The target is a TPR domain-containing protein from Brachyspira.

Target sequence: MHGAYMKYIIILFIIITNIIYSYESKEINNFYNEYYSSSYSIKSIENNTSRTYKNIYALIKSKSITNEKEKYNYLKDAINANKDYTKSEDIDYLISVSELMSYIVYYSGLSEKISFGSKSKEIYKDILEKDNSNFFALLGTAIGYMHAPAIAGGSNKKAFEYFNEALDNAKEKYQKYLSYIWLSQYYFKVKDDENYNKYIEMSKEIYENGELLKEAIERNNTKNKPL

Starting nanobody sequence: EVQLVESGGRLVRTGGSLRLSCAASGSTSSLEHMGWFRQAPGKEREVVALIRIENGETWHADFVKGRFTISRDNAKNTVYLQMNSLKPEDTAVYYCAASTDLTGKAYWGQGTQVTVSS

Computed backbone of the complex, before any changes:
């Protein structure tokens, strides 16, 4: 009797936990599908009280800040609101923290580039141990390998492997769009013009006027650098 | 092409100090980062310290923080590793490394042996 009762409590806890994660993942995918498809509006999440959505909102809002010192301070404040993230097992939440850390790296000095980059990489590693096909963890890992200096653990080979693994696990239209863009950026970096153009065109076929694709092309042409 | 030549590795006693040097020559104007790595017997190579050439910003691994200091002589394209309070576990071959940009090519020196005796 007691052992059967304990089994039901454990099973119910697992079900409730899975329902919560599943619901939030669906809502997040609905947001990104609308966001990337051409609306680029963040109004639907602007007042959300969930820490996960606050982090997503902060990341997207930060991209509109043009002053780099102001952007850094905004991102730093957003990251500092997550001081206890290591205690969480919520995959969507952890992704939202890791993406803030990955983005602030572009605007950080050397010490903070190493610290935030290492923390972001560790978050994605921990996610992949639980869910080895997680799209954002695979893509974030690939981006990290592509951007890190070779002497700091960067690897074009590993970046390519993780970009393709992310594409293989891209189930949503916006995820395929992101994968094609980042593969185009990989091929830009390794100077493979044929494949660069191929993946640019594949990205256009998903969202012809997508803002991320426009940003990538502009940076490739005017700065001769990948995203 | 960039060539890196390390010097200064030797036998020292526990608690001692040592300064390693790495001279960079060749096409050095494109270098963005330099650093020190080490490889102990039977272990994988690990980063010890990094320096950004443009502005002199430094980073040190936690296991050497407070004991080792990376620095650079801008006039000589030379990077140093000041090693204080040496421990037997610091025994390793120390390598100088450099890279051009965040995504660019890495260059490595041949290494210099540091041995810390008890």
């Amino acid at each position: 009797m007691h052992g059967a009762y304990m089994k039901y409590i454990i099973i119910l806890f697992i079900i409730i936990t899975n329902i919560i994660y599943s619901y939030e993942s669906k809502e997040i995918n609905n947001f990104y599908n609308e966001y990337y498809s051409s609306s680029y509006s963040i109004k639907s999440i602007e007042n959300n009280t969930s820490r996960t959505y606050k982090n997503i909102y902060a990341l997207i809002k930060s991209k509109s800040i043009t002053n780099e010192k102001e952007k850094y301070n905004y991102l730093k404040d957003a990251i500092n609101a997550n001081k206890d993230y290591t205690k969480s097992e919520d995959i969507d939440y952890l992704i939202s923290v890791s993406e803030l850390m990955s983005y602030i790296v572009y605007y950080s000095g050397l010490s903070e580039k190493i610290s935030f980059g290492s923390k972001s990489k560790e978050i994605y590693k921990d996610i992949l141990e639980k869910d080895n096909s997680n799209f954002f963890a695979l893509l974030g890992t690939a981006i990290g390998y592509m951007h890190a200096p070779a002497i700091a653990g960067g690897s074009n080979k590993k970046a390519f492997e993780y970009f393709n693994e992310a594409l293989d696990n891209a189930k949503e239209k916006y995820q395929k769009y992101l994968s094609y863009i980042w593969l185009s950026q990989y091929y830009f970096k390794v100077k493979d013009d044929e494949n660069y153009n191929k993946y640019i065109e594949m990205s256009k076929e998903i969202y012809e006027n997508g803002e991320l694709l426009k940003e990538a092309i502009e940076r490739n042409n005017t700065k001769n650098k990948p995203l | 092409e960039v060539q890196l030549v390390e010097s200064g590795g030797r036998l020292v006693r526990t608690g001692g100090s040592l300064r390693l040097s790495c001279a960079a020559s060749g096409s050095t104007s494109s270098l963005e980062h330099m650093g020190w790595f080490r490889q102990a017997p039977g272990k994988e190579r690990e980063v010890v310290a990094l320096i950004r050439i443009e502005n002199g910003e430094t980073w040190h691994a936690d296991f050497v923080k407070g004991r080792f200091t990376i620095s650079r002589d801008n006039a000589k394209n030379t990077v140093y590793l000041q090693m204080n309070s040496l421990k037997p576990e610091d025994t390793a071959v120390y390598y100088c490394a450099a890279s051009t940009d965040l995504t660019g090519k890495a260059y490595w020196g041949q290494g210099t042996q540091v041995t810390v005796s008890s």

All structures here are computed, and each outcome is a prediction from the modelled interface rather than a measurement.

Problem: The starting nanobody is the first reference, the design to beat. How do Asp101Tyr and Gly104Asn in its CDR3 affect it?

Solution: Predicted affinity increases, and this design becomes the reference. Asp101 has no lasting partner, whereas Tyr101 lies against target Lys189 and Pro226 and hydrogen-bonds to Lys189 through its backbone. Gly104 only grazes target Ala150, while Asn104 meets target Asn156. Either substitution, or both, may be responsible.

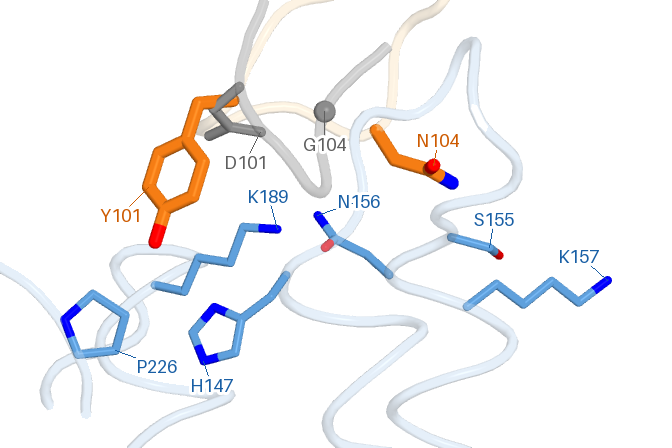
Asp101Tyr and Gly104Asn near target Asn156, Lys189 and Pro226, with old side chains overlaid in gray, new ones in orange and target residues in blue. Dashes in these pictures mark polar contacts in a single prediction; the description keeps to bonds found in a majority of the models.

Problem: What follows from shortening an acidic CDR1 side chain with Glu32Asp?

Solution: The substitution is predicted to stabilize the complex and joins the reference. Neither residue keeps contact with the target, and binder Glu57 loses its hydrogen bond to the backbone of target Leu110, so the contacts do not explain the gain.

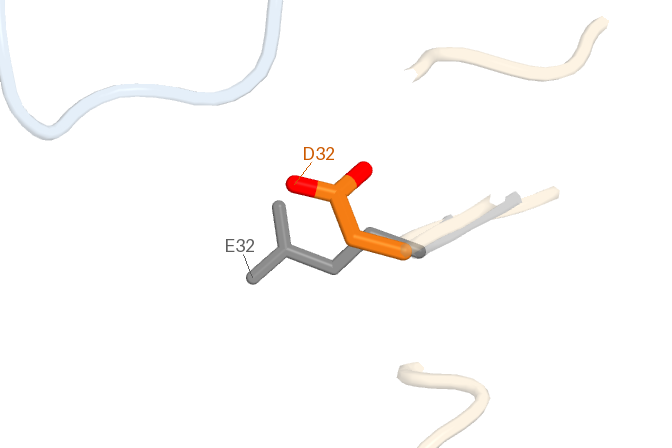
Glu32Asp, with no target residue near enough to draw.

Problem: How does a design with His33Lys in CDR1 and Ile51Val in CDR2 fare?

Solution: It is expected to be a much weaker binder and is set aside. In the reference, His33 rests on target Pro149 and Ile51 brushes target Leu110. The variant cannot be placed reliably. A charged lysine may suit this nonpolar patch poorly, but its effect is not isolated.

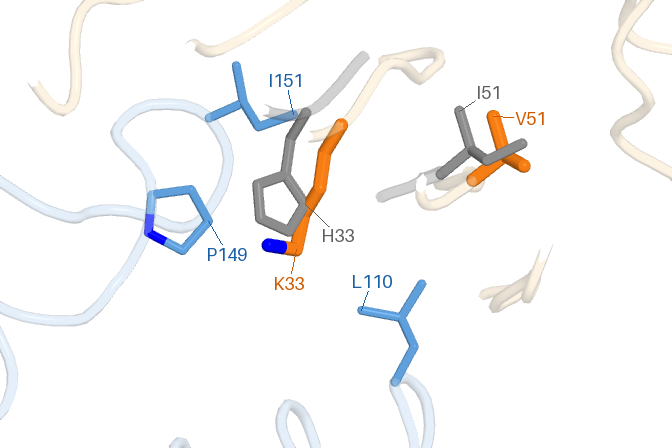
His33Lys and Ile51Val beside target Leu110, Pro149 and Ile151.

Problem: What does His33Tyr alone do at the same CDR1 position?

Solution: Predicted affinity is essentially unchanged, so His33 stays. The larger ring keeps target Pro149 and also reaches Leu110 and Ile151, and binder Glu57 regains its hydrogen bond. However, binder Asn104 loses one to the backbone of target Ala150, which may offset these gains.

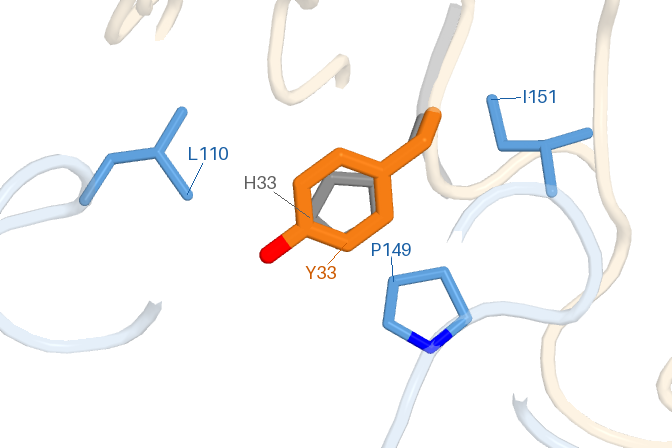
His33Tyr with target Leu110, Pro149 and Ile151.

Problem: Does Tyr101Glu in CDR3 help or hurt?

Solution: The modelled interaction gets weaker, and Tyr101 is retained. Glutamate preserves the backbone hydrogen bond to target Lys189 but gives up the packing against Lys189 and Pro226, while binder Leu102 loses target Lys191. A ring against the lysine seems more useful here than an opposite charge.

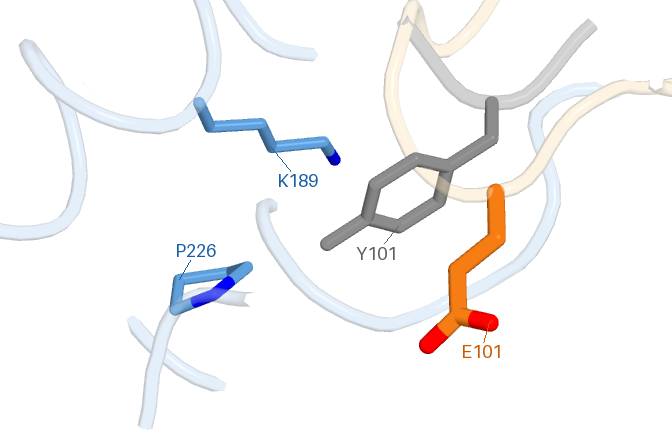
Tyr101Glu near target Lys189 and Pro226.

Problem: What happens when Thr58Leu in CDR2 accompanies Asn104Ile in CDR3?

Solution: The pair is predicted to destabilize the complex greatly, leaving no dependable binding geometry, and is dropped. In the reference, Thr58 skims target Leu110, while Asn104 contacts target Ala150, Ser155 and Asn156 and hydrogen-bonds to the Ala150 backbone. Isoleucine's side chain cannot make that bond, a plausible cause, although Leu58 may contribute.

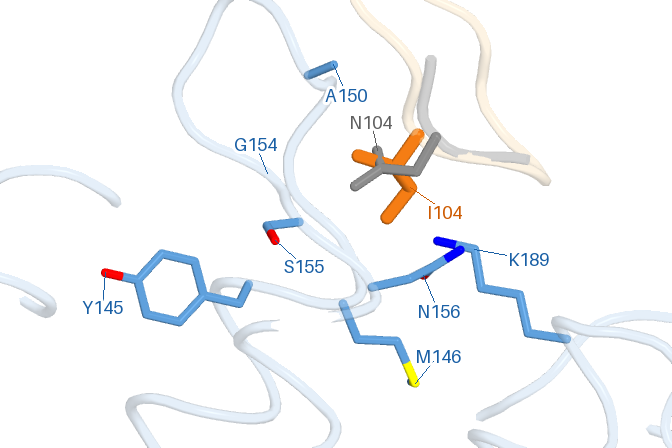
Asn104Ile among target Ala150, Ser155 and Asn156.

Problem: What is the effect of Leu102Pro in CDR3?

Solution: It is predicted to boost binding and enters the reference. Pro102 keeps the backbone hydrogen bond to target Asn156 and packs against Lys189 instead of Lys191. Binder Thr103 adds a backbone bond to Asn156, and Glu57 recovers its bond to target Leu110. These gains, perhaps with a stiffer loop, apparently outweigh the losses: Tyr101 gives up its bond to Lys189 and its contact with target Pro226, and Asn104 leaves target Ser155.

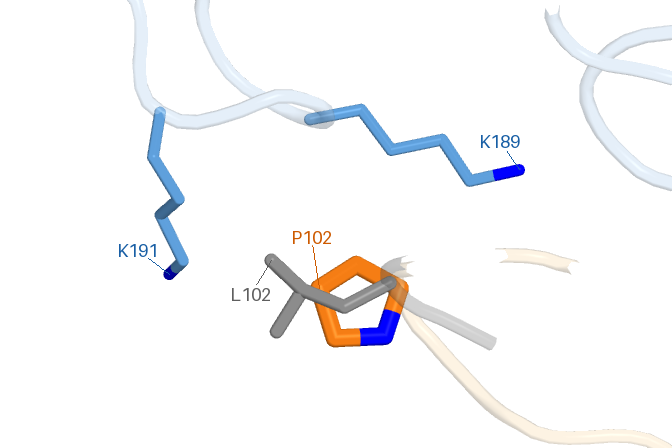
Leu102Pro beside target Lys189 and Lys191.

Problem: How does Tyr101Val in CDR3 compare with this reference?

Solution: Predicted affinity decreases, so tyrosine remains. Tyr101 leans on target Lys189, whereas valine has no stable contact, probably because it is too short. Binder Pro102 also loses Lys189, Glu57 loses its hydrogen bond, and Asn104 trades target Asn156 for Ala148 and Pro149.

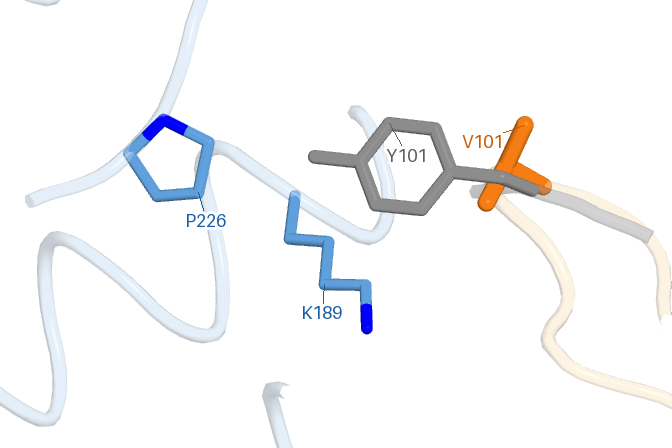
Tyr101Val with target Lys189 and Pro226.

Problem: What does Ile51Met in CDR2 do?

Solution: The modelled interaction stays about as strong, and the reference keeps Ile51. Both side chains only brush target Leu110, consistent with a minor role at the interface.

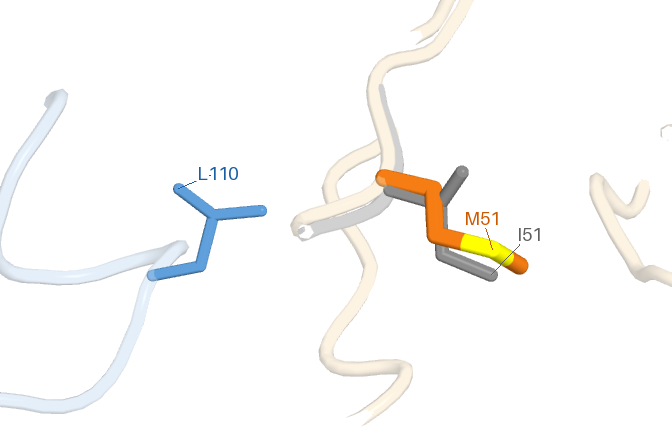
Ile51Met near target Leu110.

Problem: How does the design respond to Tyr101Asp with Ala106Ile, both in CDR3?

Solution: Together they are predicted to diminish binding, and neither is kept. Asp101 scarcely reaches target Lys189, the tyrosine's partner. Ile106 presses on target Ala150 and Ile151 more fully than alanine, but binder Ser99 loses its hydrogen bonds to their backbones, and Thr103 loses its bond to target Asn156. The missing ring, crowding at 106, or both could be responsible.

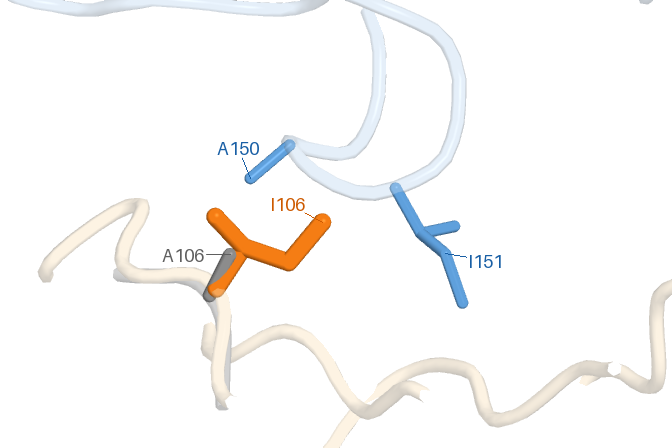
Ala106Ile beside target Ala150 and Ile151.

Problem: What is the outcome of Ser99Lys in CDR3?

Solution: Predicted affinity decreases sharply, and Ser99 stays. The serine fits against target Pro149 and Ile151 and hydrogen-bonds to the backbones of Ala150 and Ile151. No trustworthy arrangement emerges with lysine, which is probably too long for this close fit.

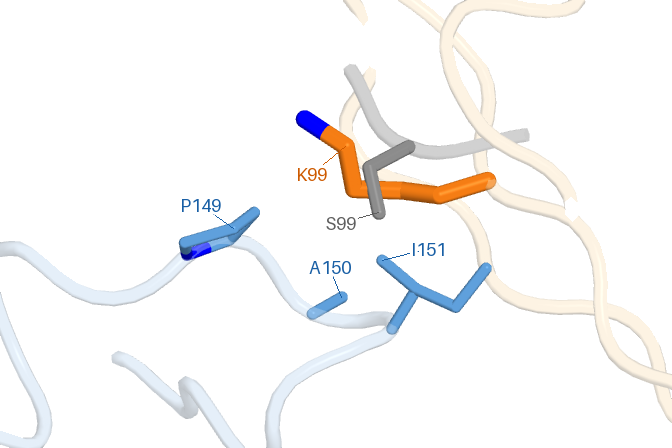
Ser99Lys with target Pro149, Ala150 and Ile151.

Problem: How does Trp59Ser in CDR2 affect the complex?

Solution: Predicted binding holds roughly level, and Trp59 is kept. Tryptophan covers Leu110, Ser111 and Ile114 on a target helix. Serine retains the first two and hydrogen-bonds to Ser111. This may compensate for losing Ile114, and for binder Glu57 losing its hydrogen bond and its contact with target Gly109.

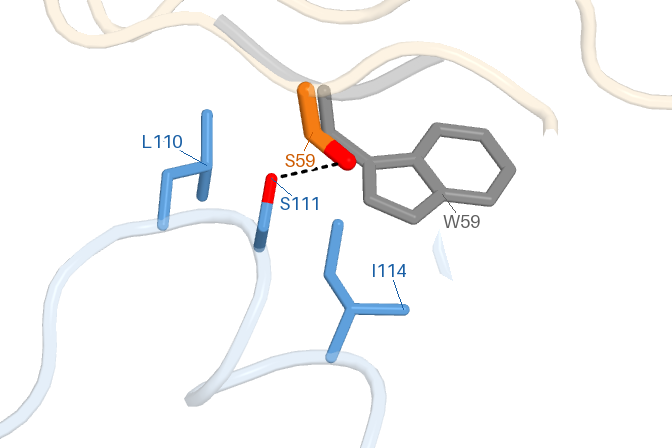
Trp59Ser beside target Leu110, Ser111 and Ile114.

Problem: What results from combining Gly35Tyr in CDR1 with Ala106Trp in CDR3?

Solution: This design is expected to be a far weaker binder, so the reference stands. Gly35 lightly touches target Ile151, and Ala106 grazes Ala150 and Ile151. The variant has no reliable placement. Bulky rings may leave too little room for this target loop, though neither can be blamed individually.

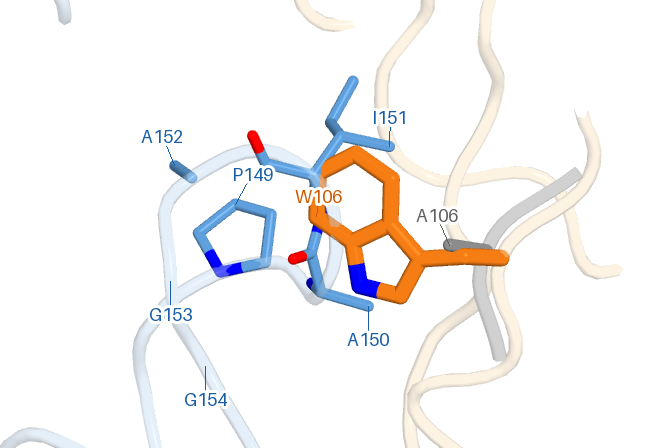
Ala106Trp overlaid on the reference pose, with the target loop from Pro149 to Gly154.

Problem: What does Glu57Phe in CDR2 do to the interaction?

Solution: It is predicted to destabilize the complex and is not adopted. Glu57 contacts target Gly109 and Leu110 and hydrogen-bonds to the Leu110 backbone, whereas phenylalanine keeps only Gly109. Binder Arg52 also comes near the like-charged target Lys225. Other designs tolerate losing that bond, so the lost Leu110 packing may matter more.

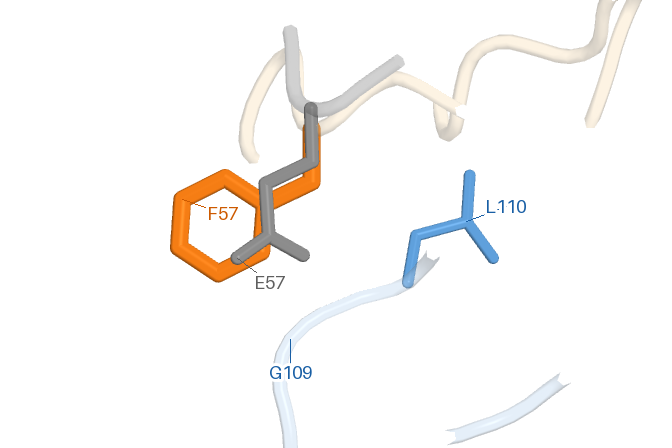
Glu57Phe near target Gly109 and Leu110.

The best design overall carries Glu32Asp, Asp101Tyr, Leu102Pro and Gly104Asn, and is expected to be a much stronger binder than the start.

Final sequence: EVQLVESGGRLVRTGGSLRLSCAASGSTSSLDHMGWFRQAPGKEREVVALIRIENGETWHADFVKGRFTISRDNAKNTVYLQMNSLKPEDTAVYYCAASTYPTNKAYWGQGTQVTVSS

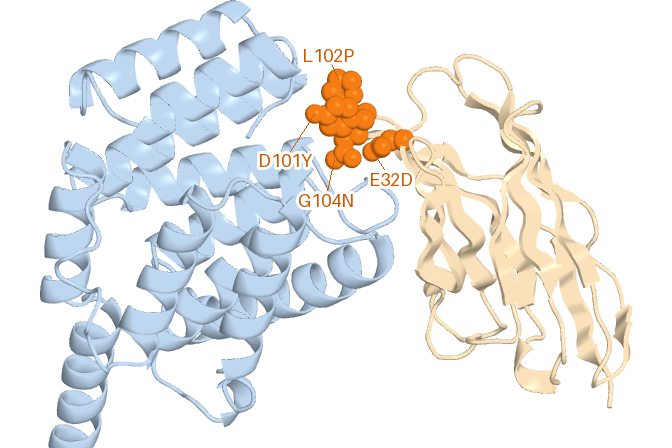
The final complex, with the target in pale blue, the binder in pale orange and side chains that differ from the start as orange spheres.

The predictions favor a binder that fits closely around the target's Pro149 to Ile151 loop. That means histidine or tyrosine at 33 against Pro149, nonpolar Phe37, Leu50 and Ala97 against Ile151, and compact polar Ser99 and Asn104 bonding to the loop's backbone. Binder Tyr101 and Pro102 supply rings against target Lys189, while the backbone at 102 and 103 bonds to target Asn156. Near target Leu110, glutamate is preferred to phenylalanine at binder position 57, and 59 accepts tryptophan or serine. Binder Asp32 is favored for no evident structural reason.

The predictions disfavor lysine at 99 and acidic or short side chains at 101. Lysine at 33, isoleucine at 104 and bulk at 35 or 106 also look risky, although that evidence comes only from paired substitutions.